Side-chain swaps in a minibinder against a DjlA N-terminal domain-containing protein

The target is the co-chaperone DjlA N-terminal domain-containing protein from Alphaproteobacteria.

Target sequence: MIARLKKLLSASTTDTLKVGVDEKKIAIAALLIEAALSDETYCDDERAMVSDVLKRYFDLSDEDVAAVVTEAEAAHAKATQILHFTRTVKETVEFDERVEIIEMLWEIAYADNVISDYEANLVRRVCGLIYVDDKESGNARKRVLAKLKIAE

Starting binder sequence: DYKFYKQAIKLANVIKALRKGESDDIEEGMVELYEFLDLLFKRVKKKYRKRVYDLQKIFMPFVHKYWDNPSENDIEELFKIVDKLSDFRGKL

In silico complex, binder last:
Amino acid sequence: MIARLKKLLSASTTDTLKVGVDEKKIAIAALLIEAALSDETYCDDERAMVSDVLKRYFDLSDEDVAAVVTEAEAAHAKATQILHFTRTVKETVEFDERVEIIEMLWEIAYADNVISDYEANLVRRVCGLIYVDDKESGNARKRVLAKLKIAE
Amino acid sequence: DYKFYKQAIKLANVIKALRKGESDDIEEGMVELYEFLDLLFKRVKKKYRKRVYDLQKIFMPFVHKYWDNPSENDIEELFKIVDKLSDFRGKL
């Protein structure tokens, strides 16, 4: 009960009354920002990559994607933990869209045509937290490799 | 390295407060452990990365249980997972 009440109070006292930017899209964008972080920095190139992936997958206008990314950057900076964003995705996102989120994460991770052990570990952790199994994730990864011409 | 040690100290302080009953914020402990395991994966010698991943997998059922039905008994499960971190002493 206390944790449940604490959760309700957090929702009522946070950004639920703010501008109509979709909380689901903010959580997804924040996960992409986490994946786009190199070892040290998040710069204009990473922001552009996250924006491009979001725009293509959600068919967003330039204005809408800018708003989502801005809110996600603020949420990511304020919240220090991926668990918050994965919980939102697990609770609000249908399975097929969760598989698309994993595909987006693979695309970000393979942006320079190679993937580190850390980036692969991150994608696997998100899969476990949002209940996307290894088969679906592996299929999503194969689709990304084909799109990026990594085998070419 | 500074980021890893800063997180280790932060986790240690949060867990210490929980063990002493000076805090009841299990979620803070869970969050800081998640962040620590993330940095630990980068920090350990490559041959131990599977062991960190295995611990991350043990941690996921705890996270799901806490999300679905948090209770004060969750604190003992958190401590059990934290105690396994000693397995990485000397493996960084």

All structures, and every gain, loss or lack of change in binding, are computed rather than measured.

1. Lys42→Ile, in the binder's second helix, is predicted to bind much more weakly than the starting design, which remains the template, the best design so far. Both side chains rest against target Tyr118, but after the swap binder Asp38 loses its hydrogen bond and packing with that tyrosine. The branched isoleucine may disturb the local fit.

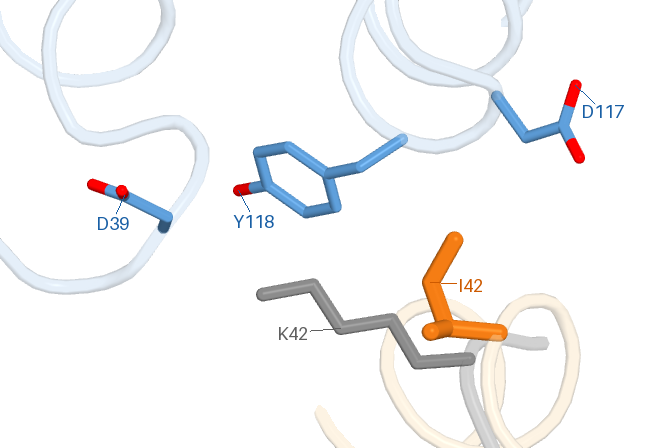
Lys42→Ile, with the old side chain in gray, the new one in orange, and target Asp39, Asp117 and Tyr118 in blue. Throughout, dashed lines are the polar contacts of just the one model drawn; a bond that most other predictions lack is treated as absent in the text.

2. Val31→Leu is predicted to diminish binding sharply. Valine, also in the second helix, touches target Gln81, while leucine reaches target Leu83 as well. The added nonpolar contact brings no benefit, and the contacts do not explain the decline.

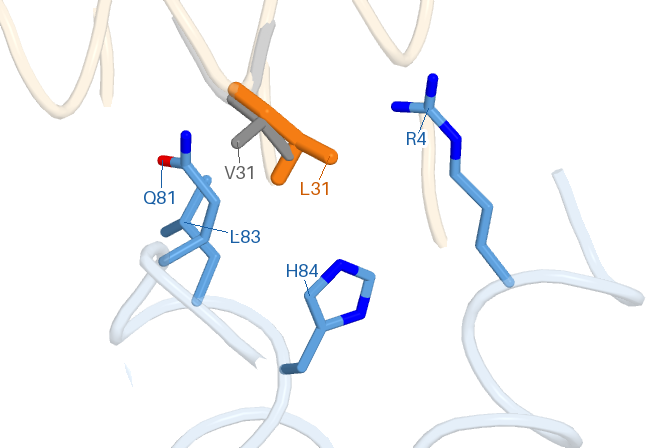
Val31→Leu beside target Gln81, Leu83 and His84.

3. With Met30→Arg, the design is far less likely to bind, by the model. Methionine lies against target Leu83, whereas arginine finds no lasting partner. Hydrogen bonds from binder Asp38 to target Tyr118 and from binder His64 to the backbone of target Leu129 also disappear. A charged group probably suits this nonpolar spot poorly.

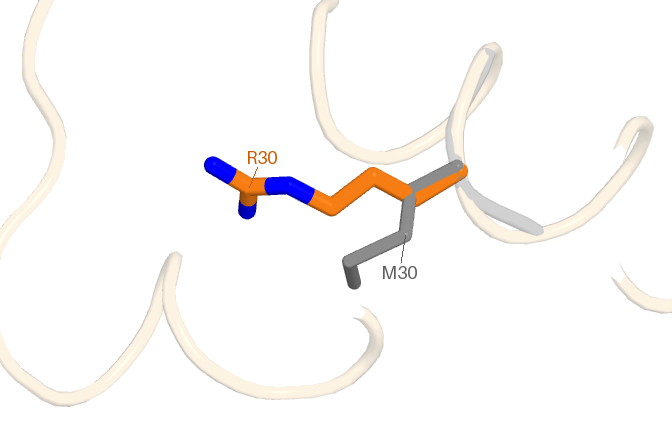
Met30→Arg, with the old binder laid onto the new pose and no target residue near enough to draw.

4. Glu35→Arg + Asp68→Asn is predicted to bind far worse. In the template, Glu35 touches target Gln81, and Asp68, in the third helix, forms a salt bridge with target Lys90. The variant cannot be placed reliably on the target, so its contacts are unknown. Removing the charge that pairs with Lys90 is a plausible cost, but either swap could be responsible.

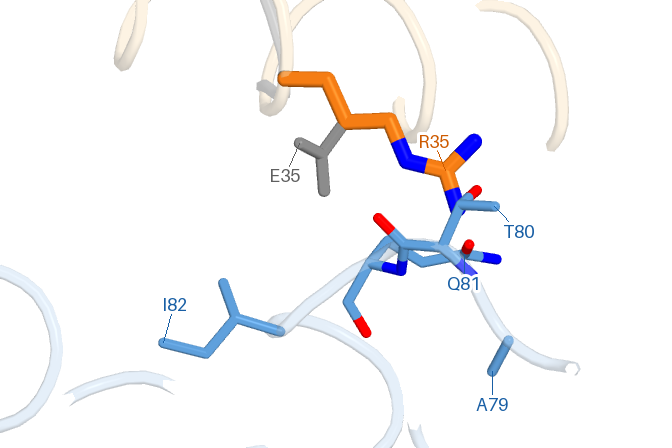
Glu35→Arg near target Thr80, Gln81 and Ile82, with the variant laid onto the earlier design's pose.

5. Tyr34→Phe + Asp38→Gly is predicted to bind more tightly and becomes the template. Phenylalanine keeps the ring's contacts with target Ile82, Leu83 and Leu129 but gives up a hydrogen bond to target Arg125. Glycine sacrifices the aspartate's salt bridge to Arg125 and its hydrogen bond to target Tyr118, yet also removes a negative charge from beside target Glu34. Less repulsion, or a more hydrophobic ring on a hydrophobic patch, may outweigh the lost bonds; the trial cannot separate them.

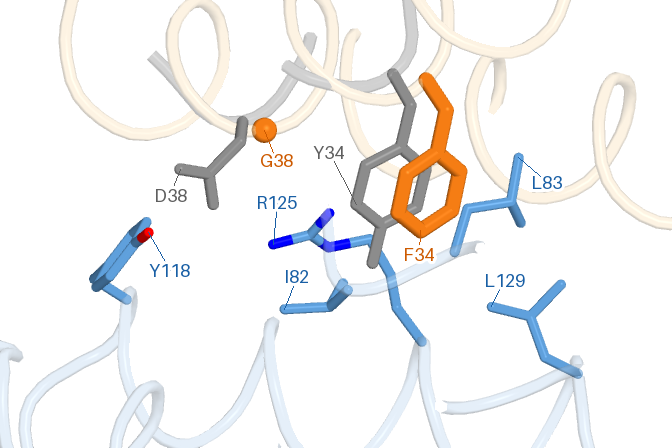
Tyr34→Phe + Asp38→Gly among target Ile82, Leu83, Tyr118, Arg125 and Leu129.

6. Val31→Glu is predicted to boost binding and is carried forward. Where valine meets only target Gln81, glutamate also lies along target Thr80 and Leu83 and hydrogen-bonds to the backbone of target Ile82, Leu83 and His84. Binder Phe34 gains contacts with target Leu122 and Arg125. Backbone NH groups at the start of a helix lack their usual partners, and the carboxylate probably caps them, which neither valine nor leucine can do.

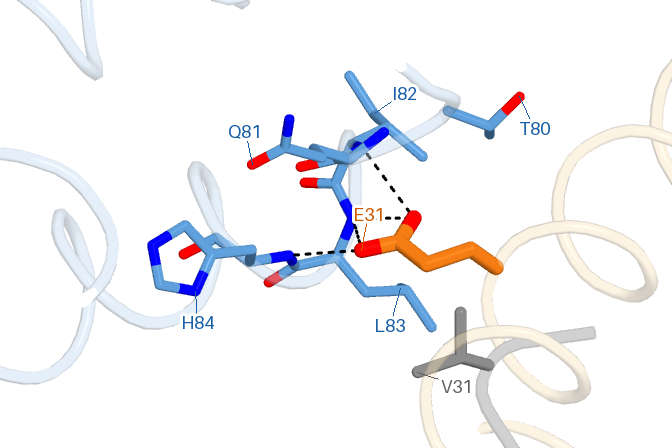
Val31→Glu beside target Thr80 through His84.

7. Tyr53→Glu + Trp67→Gln leaves predicted binding about the same, and the template stands. Tyr53 only grazes target Asn121, whereas Glu53 forms a salt bridge with target Arg124. Gln67 surrenders the tryptophan's packing with target Leu83, Thr86, Lys90 and Leu129, but hydrogen-bonds to Lys90 and the Leu83 backbone. New polar contacts along the third helix may offset the lost packing.

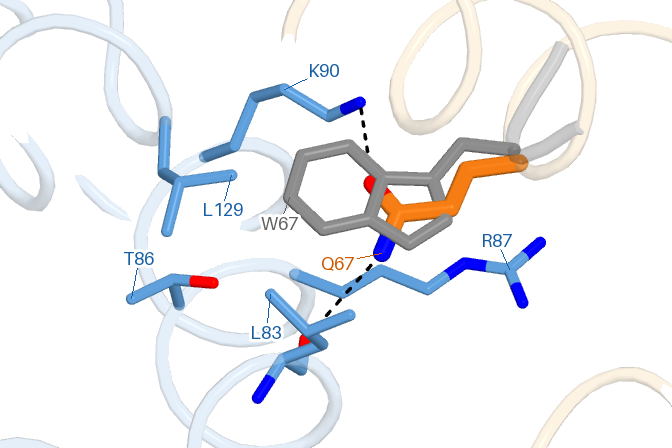
Trp67→Gln with target Leu83, Thr86, Arg87, Lys90 and Leu129.

8. Glu31→Arg + Leu37→Lys makes binding much less likely, by the model. No dependable arrangement of the complex emerges. Binder Leu37 only brushes target Arg125 in the template, but lysine there could bring like charges together, and arginine cannot accept the backbone hydrogen bonds that Glu31 does. Either change, or both, could account for the result.

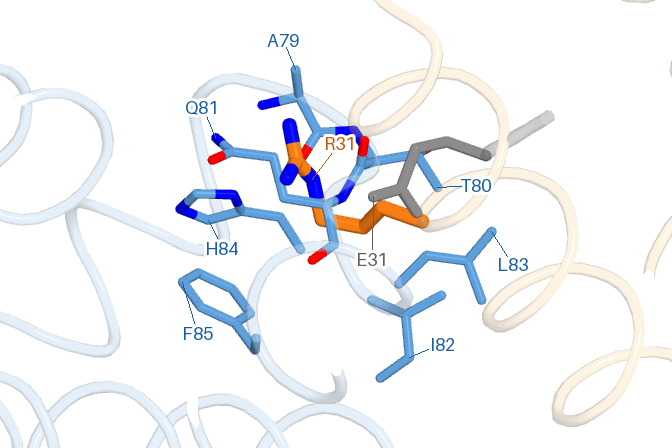
Glu31→Arg near target Ala79 through Phe85, with the variant laid onto the earlier design's pose.

9. The Glu35→Tyr variant is predicted to bind better and takes over as the template. Glutamate sits close to the similarly charged target Glu34, whereas tyrosine settles against target Thr80, Ile82 and Tyr118. Binder Glu32 also comes into contact with Thr80. The gain plausibly comes from exchanging charge repulsion for aromatic packing.

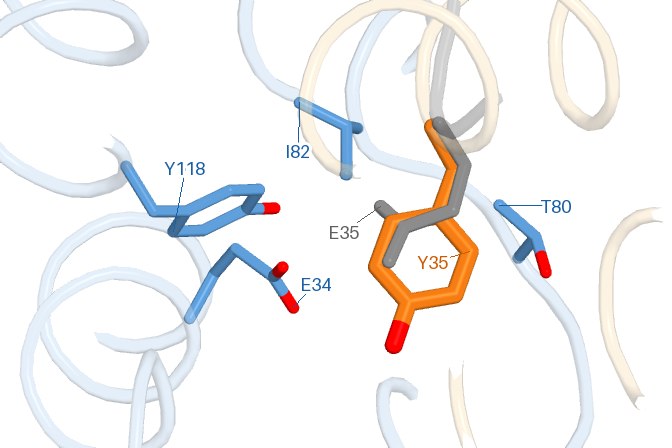
Glu35→Tyr among target Glu34, Thr80, Ile82 and Tyr118.

10. Met60→Tyr is predicted to diminish binding. Both residues reach from the third helix to target Arg125, Gly128 and Leu129, but with tyrosine present, binder Val63 and Trp67 lose touch with target Leu83. The rigid ring may hold its neighbours away where a flexible methionine adapts to the surface.

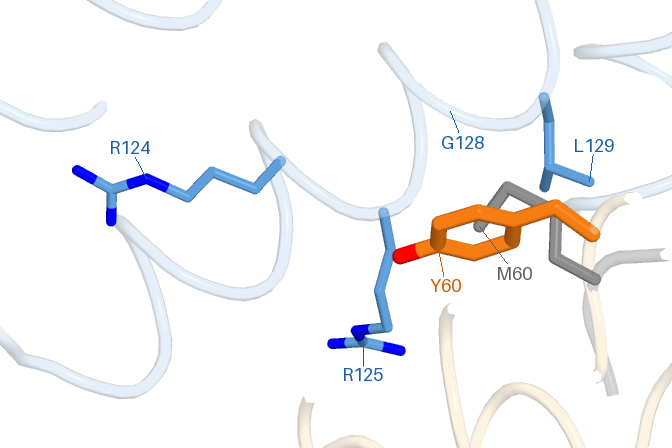
Met60→Tyr beside target Arg124, Arg125, Gly128 and Leu129.

11. Phe34→Asp + Leu37→Ile is predicted to bind much more weakly. Aspartate gains a salt bridge with target Arg125 and still touches target Leu83, but abandons target Ile82, Leu122 and Leu129. Ile37 makes no consistent contact, and binder Glu31 loses its hydrogen bonds to the Ile82 and Leu83 backbone. An ion pair seems a poor substitute for the ring, although the swap at 37 may contribute.

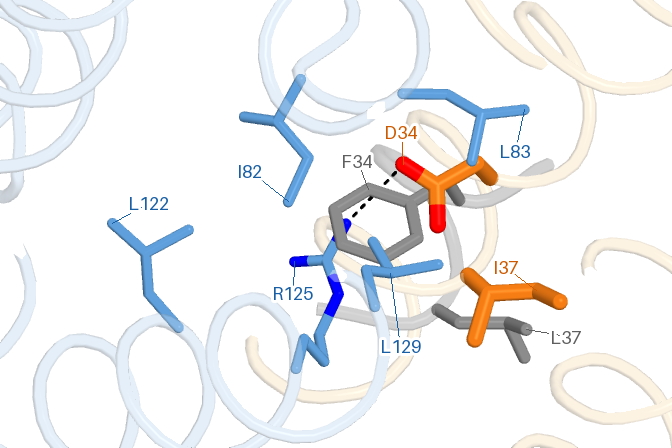
Phe34→Asp + Leu37→Ile with target Ile82, Leu83, Leu122, Arg125 and Leu129.

12. With Phe34→Leu, the design is predicted to bind far worse. Leucine retains target Ile82 and Leu83 but no longer reaches target Leu122, Arg125 or Leu129, and binder Tyr35 loses its contact with Ile82. Hydrophobicity alone appears insufficient: the position probably needs a ring large enough to span both stretches of the target.

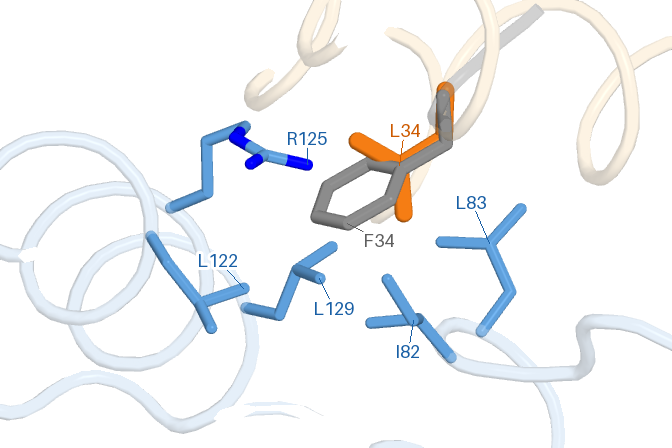
Phe34→Leu among target Ile82, Leu83, Leu122, Arg125 and Leu129.

13. Glu31→Ile is predicted to diminish binding greatly. Isoleucine still touches target Gln81 and Leu83, but the hydrogen bonds to the target backbone vanish, and binder Glu32 lets go of target Thr80. Together with the valine and leucine results, this suggests that position 31 depends on hydrogen bonding more than on nonpolar bulk.

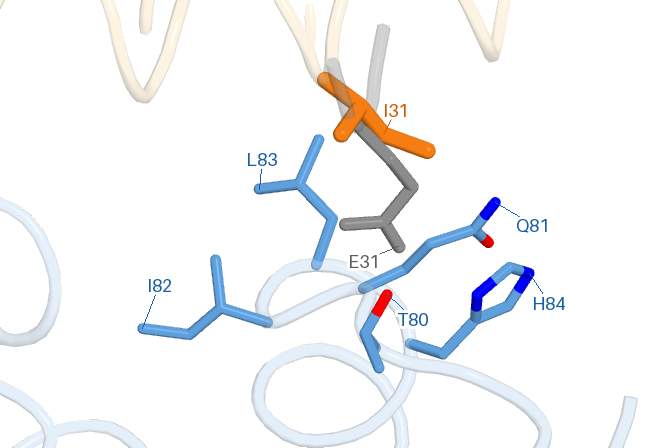
Glu31→Ile beside target Thr80 through His84.

14. Trp67→Tyr is less likely to bind, by the model. Tyrosine keeps contact with target Leu83 and Arg87 but loses target Thr86, Lys90 and Leu129, along with the hydrogen bond from its own backbone to Arg87. The larger indole probably covers this surface better. Glutamine's apparent tolerance in trial 7 may reflect its new hydrogen bonds or the accompanying swap.

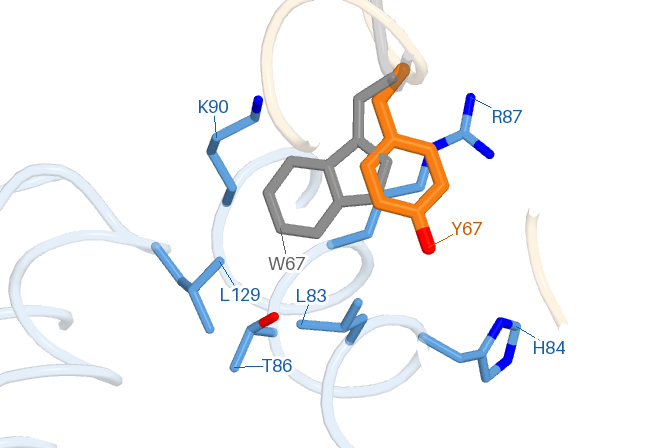
Trp67→Tyr with target Leu83, Thr86, Arg87, Lys90 and Leu129.

15. Glu32→Arg + Tyr35→Trp is predicted to bind far more weakly. Arginine scarcely reaches target Thr80, to which glutamate hydrogen-bonds. Tryptophan keeps target Ile82 and meets target Glu34, but leaves Thr80 and target Tyr118. Binder Glu31 also loses its hydrogen bond to the backbone of target His84. The charge reversal, the bulkier ring or both may unsettle the contacts around this target loop.

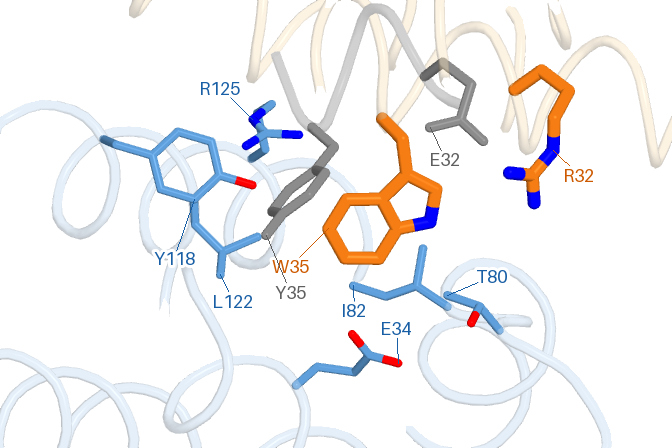
Glu32→Arg + Tyr35→Trp near target Glu34, Thr80, Ile82 and Tyr118.

16. Phe59→Tyr is predicted to bind about as well as the template and is not adopted. Phenylalanine rests on target Leu83, while tyrosine only skims it. This third-helix contact appears to contribute little.

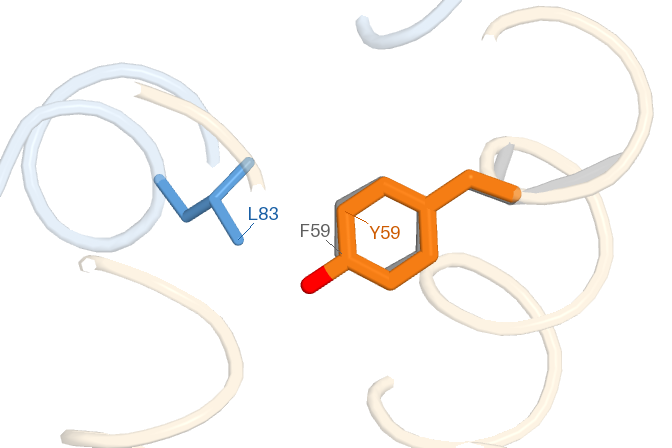
Phe59→Tyr beside target Leu83.

The best design overall comes from trial 9. It carries Val31→Glu + Tyr34→Phe + Glu35→Tyr + Asp38→Gly and is predicted to bind far better than the starting design, with a confidently modelled interface.

Final binder sequence: DYKFYKQAIKLANVIKALRKGESDDIEEGMEELFYFLGLLFKRVKKKYRKRVYDLQKIFMPFVHKYWDNPSENDIEELFKIVDKLSDFRGKL

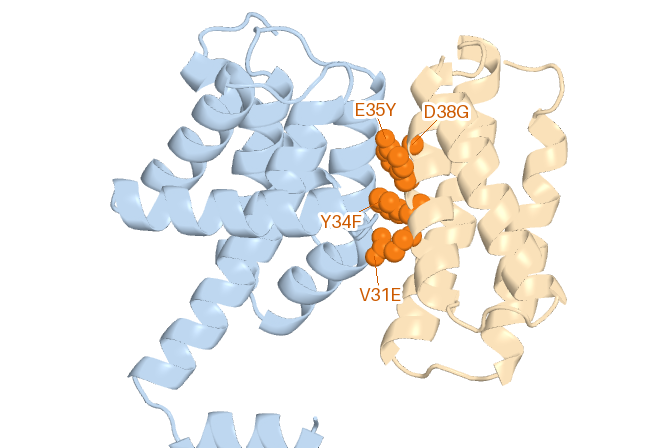
The final complex, with the target in pale blue, the binder in pale orange and side chains that differ from the start as orange spheres.

On the binder's second helix, the predictions favor glutamate at 31 to hydrogen-bond with the backbone of target Ile82 to His84, and phenylalanine at 34 to bridge from target Ile82 and Leu83 to Leu122 and Leu129. They favor tyrosine over an acid at 35, near target Glu34. Glycine at 38 fits the same pattern, though its support comes only in combination with binder Phe34. Binder Met30 against target Leu83 is worth keeping, as is binder Lys42, which in the final model touches target Tyr118 and pairs with target Asp39.

On the third helix, the predictions favor flexible methionine at 60 and broad tryptophan at 67 over tyrosine. Binder Arg49, Gln56, His64 and Asp68 supply polar links to target Asp117, Asn121, Tyr131 and Lys90, respectively, although no trial isolates their value. The choices to avoid, by the model, are arginine at 30, aliphatic residues at 31, smaller side chains at 34 and isoleucine at 42. Every variant that adds a positive charge to the second helix is also predicted to bind much worse, though most carry a second swap.